The target is the activating protein of anaerobic ribonucleoside-triphosphate reductase. The site lies mostly on its loops, with contributions from strands and a helix, and the binder is a 66-residue miniprotein with an N-terminal loop followed by two helices. Every structure and outcome here is computed, and none has been confirmed by experiment.

Target sequence: MNYAEIKKFDIANAPKVCCTIFFSGCTHNCKGCFNKEVQNFNYGKEFSNEVMNYFISKASHKQIKNICILGGEPFQQEIDIMINFLERLKIEVKKPIWVWTGYLYEELLKDRNKNRLLKYIDVLIDGRFELDKKDLNLRFRGSSNQRIIDVQKSLKQNKIIEFLY

Starting binder: FSYIPLNYDQYKELLKLFEKELKGFKKELKDNPDDVSDDEKEQLKEFKESVKEFKKEFKEWKKKNL

This is the structural model for those sequences.
Amino acid sequence: MNYAEIKKFDIANAPKVCCTIFFSGCTHNCKGCFNKEVQNFNYGKEFSNEVMNYFISKASHKQIKNICILGGEPFQQEIDIMINFLERLKIEVKKPIWVWTGYLYEELLKDRNKNRLLKYIDVLIDGRFELDKKDLNLRFRGSSNQRIIDVQKSLKQNKIIEFLY
Amino acid sequence: FSYIPLNYDQYKELLKLFEKELKGFKKELKDNPDDVSDDEKEQLKEFKESVKEFKKEFKEWKKKNL
């Protein structure tokens, strides 16, 4: 699996200064996608153990308040590698993990493999970008159909709980 | 580039916040000089570079959208 970019200090995606990674590859094919180049799974560089260690080191810096995982589609990456990465972030970095997906939360719950990532995620922005619902005044998302979900509360209560920011 | 599109006012506000956070980091290091490691010096360099990249991103955005 490949990554397109690592932003060591990023202000654009979450409420605070983030360490951000953009994974490569997405099959959602959303009309008007902001990151068309990143849809290609061969785009960018290999997400090796060395790159994972590098990201963890940068995310551990005291100026970093959040971890942001975007890209193409994080839930279309190699699941066992993603589990290892998210688990290491939870254990070694211990900062809120924000993930963006074109899937719906309900779809992820039903998928035997993708469901396994949810326990490591604090905030999920779910739903495909929909060009006819584009709204540049929205925070953290591109279109009004997308939701901001408190994953751990939603799992515990067995219903969707909105993240309050 | 950003996964989430920004408007003009968001770029302005976020740049101000980014610069404010950088100033806070510089002040912390200046006020605690005995505690500044080589890693923290590298972090400061990387933070400065990230702010410059965001400014460049905003400049390119203005060319396309204004």
């Amino acid at each position: 699996m490949n990554y397109a970019e690592i932003k060591k200090f990023d202000i654009a995606n979450a409420p605070k200064v983030c360490c951000t990674i953009f994974f490569s590859g997405c099959t959602h094919n959303c009309k008007g996608c902001f990151n068309k180049e990143v849809q290609n799974f061969n785009y960018g560089k290999e997400f090796s153990n060395e790159v994972m260690n590098y990201f963890i080191s940068k995310a551990s810096h005291k100026q970093i308040k959040n971890i942001c995982i975007l890209g193409g589609e994080p839930f279309q990456q190699e699941i066992d590698i993603m589990i290892n990465f998210l688990e290491r972030l939870k254990i070694e970095v211990k900062k809120p993990i924000w993930v963006w997906t074109g899937y719906l939360y309900e779809e992820l719950l039903k998928d035997r493999n993708k469901n396994r990532l949810l326990k490591y995620i604090d905030v999920l922005i779910d739903g495909r970008f929909e060009l006819d619902k584009k709204d540049l005044n929205l925070r953290f998302r591109g279109s009004s159909n997308q939701r901001i979900i408190d994953v751990q509360k939603s799992l515990k209560q067995n219903k969707i709980i909105e993240f309050l920011y | 580039f950003s996964y989430i599109p920004l408007n003009y006012d968001q770029y302005k506000e976020l740049l101000k916040l980014f610069e404010k956070e950088l100033k806070g980091f510089k002040k912390e290091l200046k006020d605690n000089p005995d505690d500044v490691s080589d890693d923290e010096k590298e972090q400061l360099k990387e933070f400065k570079e990230s702010v410059k990249e965001f400014k460049k991103e905003f400049k390119e955005w203005k060319k396309k959208n204004l």

In the starting model, the binder's loop lies against target Phe22, Phe34, Trp100 and the stretch from Leu136 to Gly142. Its helices cover target Phe9 and Ile11 and reach His61, Lys62 and Gln63. Each step mutates the current lead, the best binder so far.

## Step 1: Tryptophan at position 4

What happens when the starting binder takes Ile4Trp, Glu28Asp, Glu40Gln and Phe54Val?

It is predicted to bind worse. The tryptophan keeps the isoleucine's contacts and adds target Asn13, Phe34 and Gly142. However, binder positions 28 and 40 lose their salt bridges to target Lys62, and the small valine no longer reaches target Ile11. These losses may outweigh anything the larger ring offers.

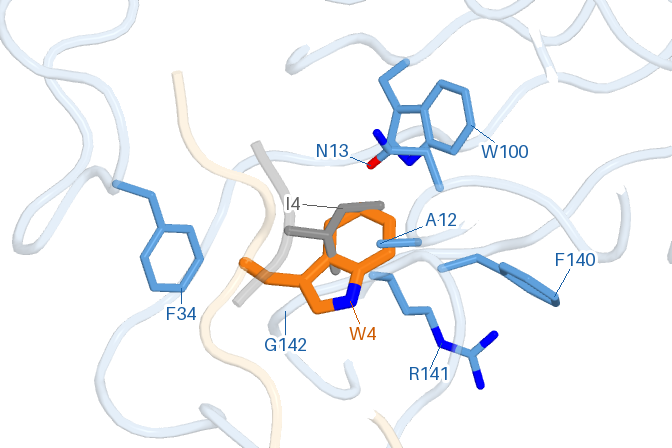
Ile4Trp near target Asn13, Phe34 and Trp100, with the old side chain gray, the new one orange and target residues blue. Each close-up shows one of several predicted models, with close polar atoms joined by dashes; a bond that most other predictions lack is treated as absent in the text.

## Step 2: Larger aromatic rings

How do Phe1Tyr and Phe18Trp fare together?

The prediction is for far worse binding. Binder Trp18 still rests on target Phe9 and Ile11 and adds Asp10. The binder's loop, though, gives up hydrogen bonds from position 1 to target Lys7 and from Asn7 to target Leu136. Even conservative swaps can apparently disturb contacts some distance away.

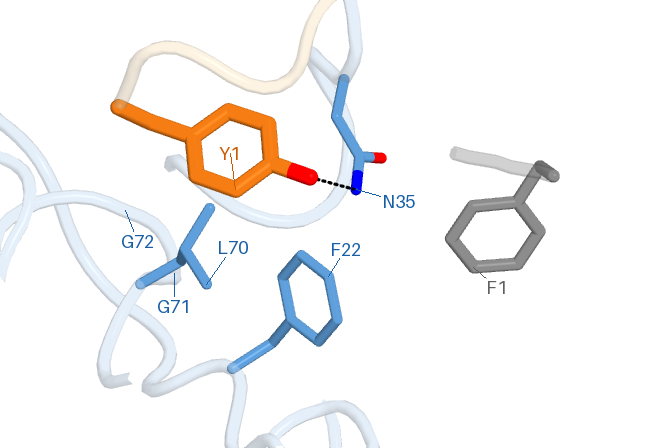
Phe1Tyr near target Phe22 and Asn35, with the old binder laid onto the new pose.

## Step 3: Replacing phenylalanines

What follows from Phe1Gln, Ser2Pro, Phe25Glu and Phe54Leu?

This variant is predicted to bind far worse, and it cannot be placed reliably on the target. The rings it removes lie against target Phe22, Val38, Gln63 and Ile11 in the current lead. Lost packing is a plausible cause, but there are no trustworthy new contacts to check.

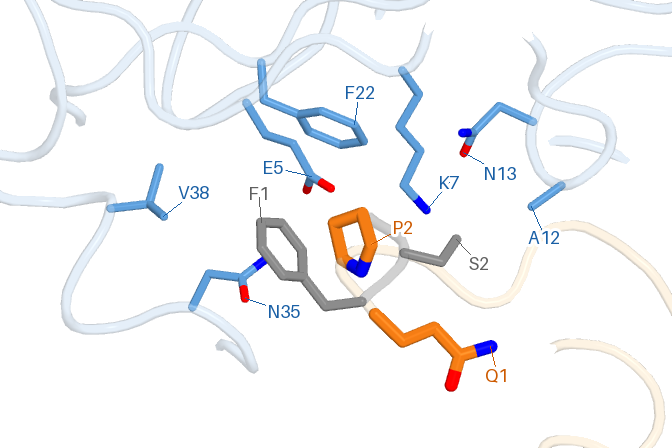
Phe1Gln and Ser2Pro with target Lys7, Phe22 and Val38.

## Step 4: The loop and first helix

Suppose we combine Tyr3Asn, Leu6Ile, Glu21Leu and Glu28Ser: which way does the prediction move?

It moves to far worse binding, again with an uncertain position on the target. Asparagine removes the ring that meets target Phe22, and serine cannot reproduce the salt bridge to target Lys62. Either could matter, as could the change at binder position 21, beside target Val17.

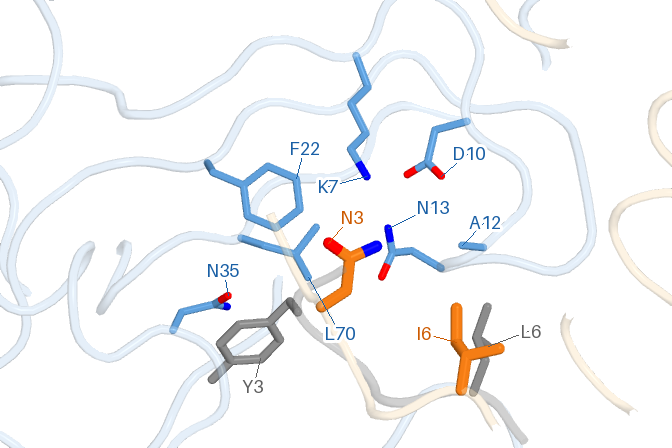
Tyr3Asn and Leu6Ile with target Ala12, Asn13 and Phe22.

## Step 5: Valine and tyrosine

What would you expect of Ile4Val with Asp39Tyr?

The pair is predicted to bind far better and becomes the current lead. In the binder's second helix, Asp39 only grazes target His61, whereas Tyr39 packs against it and hydrogen-bonds to the backbone of target Ser57. Binder Phe25 now meets that histidine too, although Gln43 loses its hydrogen bond to it. In the loop, Val4 keeps target Arg141 and trades Trp100 and Phe140 for Gly142.

Tyrosine seems well suited here, offering a ring for the histidine and a hydroxyl for the backbone. Still, the mutations arrive together, so neither can take the credit alone.

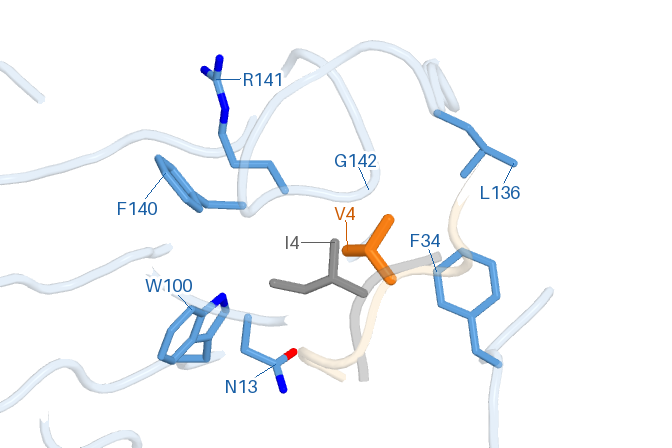
Ile4Val among target Trp100, Phe140, Arg141 and Gly142.

## Step 6: Positions 1, 5, 17 and 18

With Val4 and Tyr39 carried forward, what do Phe1Pro, Pro5Tyr, Leu17Met and Phe18Asn do?

They give far worse predicted binding and no dependable arrangement of the complex. In the current lead, Phe18 covers target Phe9, Ile11 and Val17, a hydrophobic patch that a small, polar asparagine probably suits poorly. Replacing binder Pro5, which rests on target Phe34, may also loosen the loop.

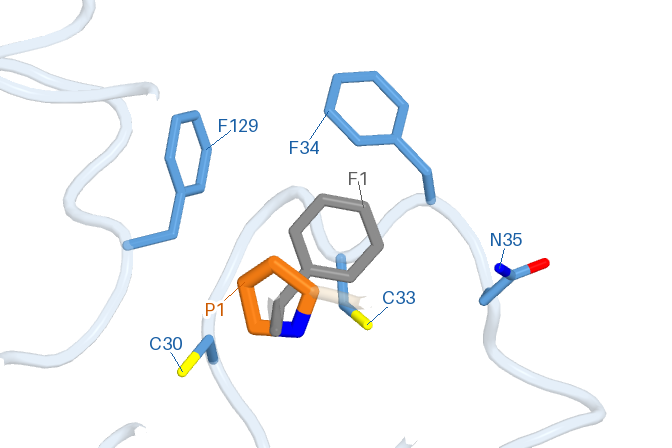
Phe1Pro with target Phe34, Asn35 and Phe129.

## Step 7: The terminus and second helix

How does the binder respond to Phe1Gln, Ser2Ile, Glu46Asp and Phe47Trp?

It is predicted to bind far worse. Binder Asp46 retains the salt bridges to target Lys8 and Lys58, and Trp47 keeps the phenylalanine's partners. The new glutamine reaches target Phe129, while the isoleucine gains packing around target Phe22 and Val38. These contacts do not explain the decline.

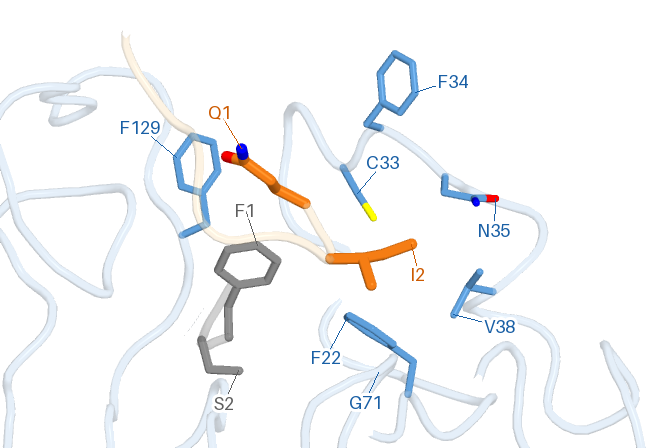
Phe1Gln and Ser2Ile near target Phe22, Val38 and Phe129, with the old binder laid onto the new pose.

## Step 8: Glycine and aspartate in the loop

What if two aromatic rings give way, through Phe1Gly and Tyr3Asp?

Far worse binding is predicted. Both rings touch the target only lightly in the current lead, and the new aspartate packs against target Phe22 and hydrogen-bonds to Asn35. Elsewhere, binder Phe47 loses contact with target Gln63, but that hardly accounts for so large a drop.

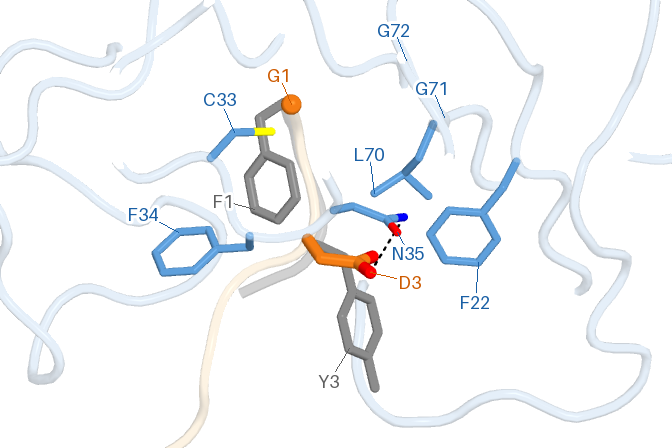
Tyr3Asp and Phe1Gly with target Phe22, Asn35 and Gly71.

## Step 9: Changing charges

Where do Phe1Leu, Leu17Gln, Glu28Tyr and Glu42Lys take the design?

The variant is predicted to bind worse. Binder Leu1 and Gln17 gain hydrogen bonds, but Tyr28 offers target Lys62 only packing and a hydrogen bond where glutamate forms a salt bridge. At binder position 42, a salt bridge to target Lys58 becomes a close approach of positive charges. Poorer charge matching is a reasonable inference.

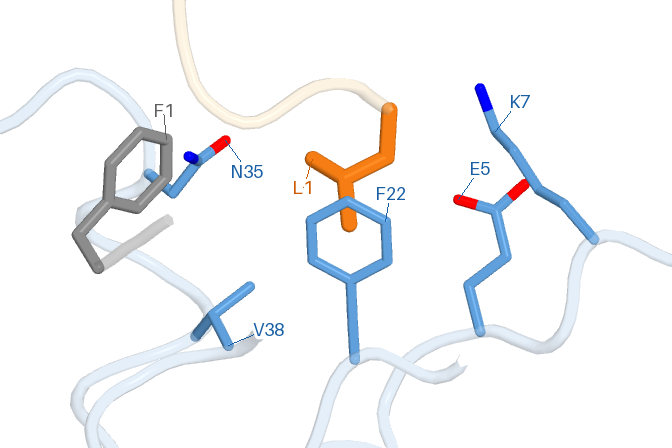
Phe1Leu near target Glu5, Lys7 and Phe22, with the old binder laid onto the new pose.

## Step 10: Arginine and glutamate

What is the effect of Asn7Arg and Leu14Glu?

Predicted binding is far worse. The arginine lies along target Leu136 and Asn137 but lacks the asparagine's hydrogen bond to the latter. The glutamate still meets target Ile11, placing a charge where leucine supplies a hydrocarbon surface. Pulling that charge partly out of water is probably costly.

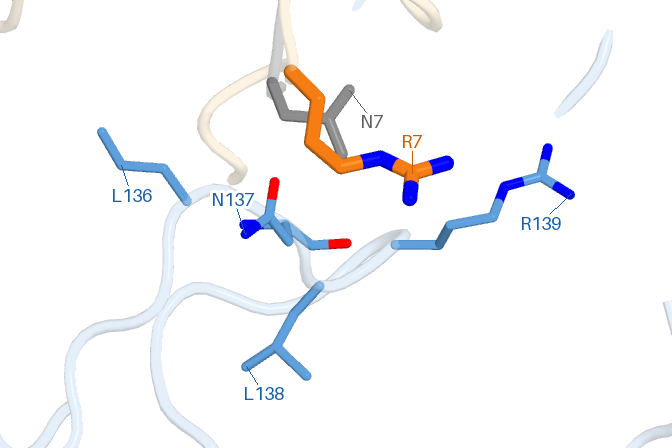
Asn7Arg beside target Leu136 and Asn137, with the old binder laid onto the new pose.

## Step 11: Redistributing aromatics

How about Phe1Tyr, Gln10Trp, Phe18Tyr and Tyr39Leu?

This combination is predicted to bind far worse, and its placement is unresolved. Leucine cannot make the side-chain hydrogen bond from binder Tyr39 to target Ser57, and Tyr18 would bring a hydroxyl toward the target's hydrophobic patch. Both are suspects, as is the added bulk at binder position 10.

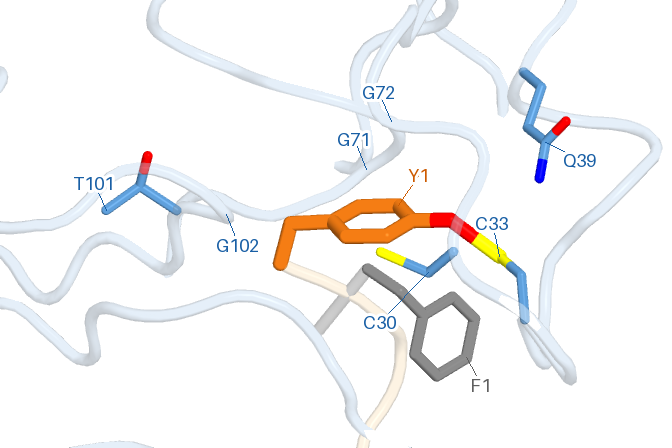
Phe1Tyr with target Cys30, Cys33 and Gly71.

## Step 12: The loop and both helices

What do you predict for Leu6Pro, Glu21Gln, Glu28Asp and Phe54Leu?

The computed answer is far worse binding, with no reliable pose to inspect. Aspartate may be too short to reach target Lys62 and Gln63, leucine may cover target Ile11 less well, and proline restricts the loop's backbone. Their effects cannot be separated.

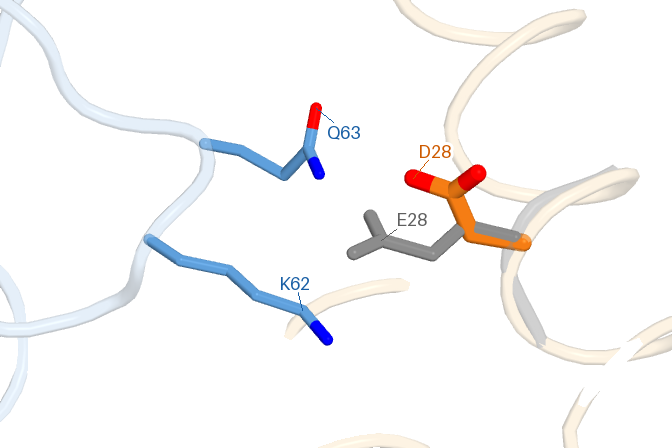
Glu28Asp beside target Lys62 and Gln63, with the variant laid onto the earlier design's pose.

## Step 13: Two glutamates

Does anything change with Glu28Val and Glu40Asp?

Yes, the design is predicted to bind worse. Valine gives up the salt bridge to target Lys62 and the hydrogen bond to target Gln63. Binder position 40 loses only a glancing contact with target His61, so position 28 is the likelier cause.

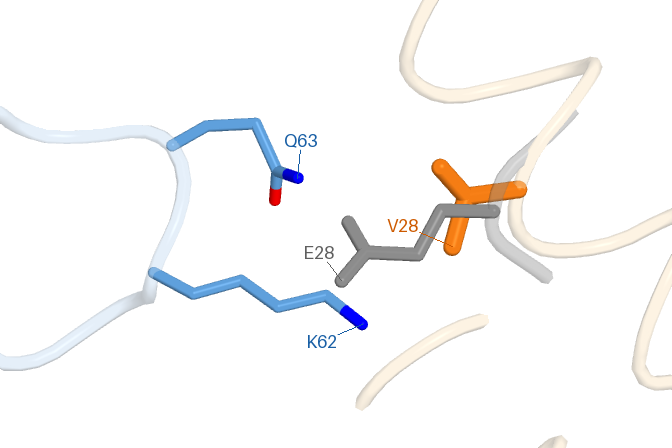
Glu28Val beside target Lys62 and Gln63.

## Step 14: Histidine and glutamine

What comes of Ser2His with Lys27Gln?

Predicted binding stays about the same, and the current lead is kept. The histidine adds packing with target Ala12 and a backbone hydrogen bond to target Asn35, while binder position 27 has no lasting contact before or after. Extra contacts near the terminus need not bring a gain.

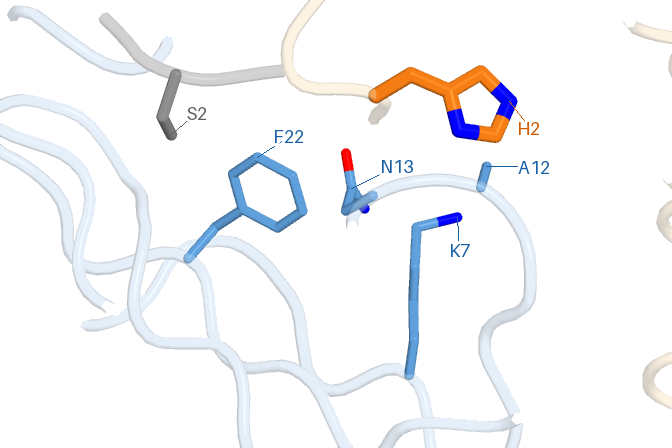
Ser2His near target Ala12 and Asn13, with the old binder laid onto the new pose.

## Step 15: Along the first helix

How do Phe1Tyr, Leu14Phe, Leu17Arg and Glu28Asp work out?

Together they are predicted to bind far worse. Binder Tyr1 gains hydrogen bonds, but position 14 shifts from target Ile11 to Ala12, and Asp28 loses the salt bridge to target Lys62. The new arginine hydrogen-bonds to the backbone of target Ile11 yet sits close to target Arg139, where repulsion may add to the cost.

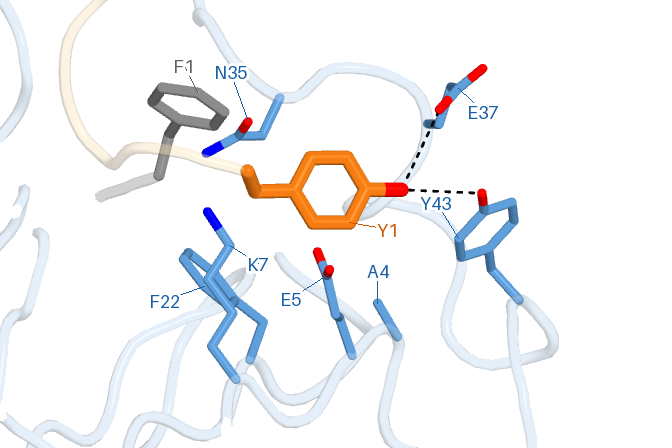
Phe1Tyr near target Glu5, Lys7 and Tyr43, with the old binder laid onto the new pose.

## Step 16: Smaller side chains

What happens when Phe1Gly and Tyr3Asp are joined by Gln43Ala and Glu46Asp?

This design is predicted to bind better and becomes the current lead. Binder Gly1 and Asp3 only brush the target. The alanine keeps target His61 while letting go of Phe9, and binder Asp46 preserves the salt bridges to target Lys8 and Lys58. Meanwhile, binder Val4 gains target Asn13 and Trp100, and binder Phe18 gains target Asp10.

The two loop mutations alone are predicted to be far worse in step 8, so the helix pair makes the difference in this setting. Perhaps smaller side chains let the binder settle differently, but the contacts do not establish that, and Glu46Asp also appears in the unfavorable step 7.

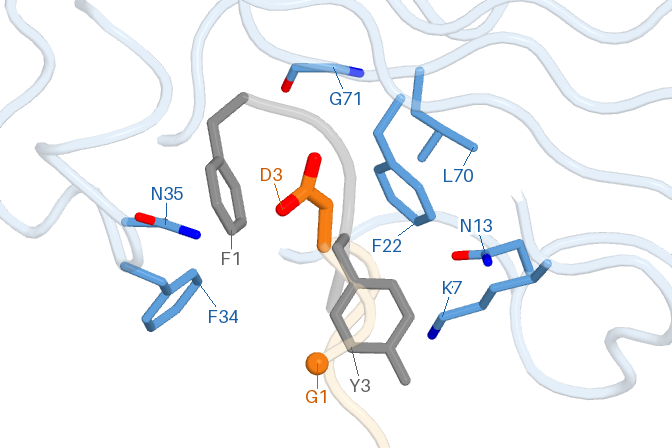
Tyr3Asp and Phe1Gly with target Asn13, Phe22 and Asn35.

## The resulting design

The best design overall comes from step 16 and carries Phe1Gly, Tyr3Asp, Ile4Val, Asp39Tyr, Gln43Ala and Glu46Asp. It is predicted to bind far better than the start, with a confidently modelled interface.

Final binder: GSDVPLNYDQYKELLKLFEKELKGFKKELKDNPDDVSDYEKEALKDFKESVKEFKKEFKEWKKKNL

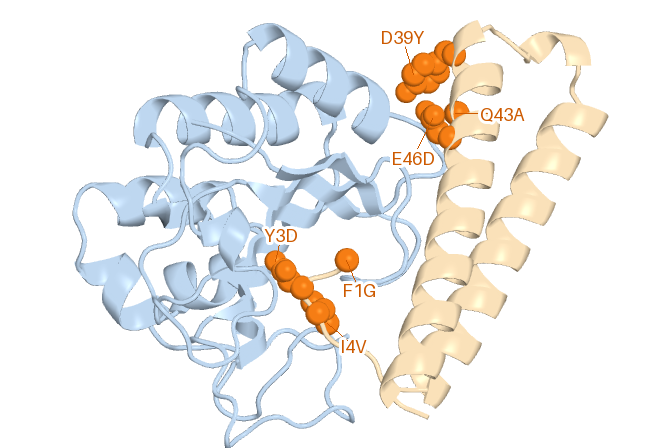
The final complex, with the target pale blue, the binder pale orange and side chains that differ from the start as orange spheres.

## What does this target want?

The predictions favor hydrophobic cover for target Phe9, Ile11 and Val17, supplied by binder Leu14, Leu17, Phe18, Phe47 and Phe54. Around target His61, they favor binder Phe25 and a tyrosine at 39 that can also hydrogen-bond to the target's backbone, with alanine accepted at 43.

They also favor acids facing the target's lysines. Binder position 28 appears to need glutamate, since no replacement is seen to keep the salt bridge to target Lys62, whereas either acid at 46 reaches target Lys8 and Lys58. In the binder's loop, compact Val4 and Pro5 pack around target Trp100 and Leu136 to Gly142, while Asn7 supplies hydrogen bonds.

The designs that fare worse suggest avoiding polar or charged groups on the hydrophobic patch and positive charges near target Lys58 or Arg139, though each lesson rests on combined mutations. Added contacts at the binder's first three positions never accompany a predicted gain, so changes there are best judged together with the rest of the interface.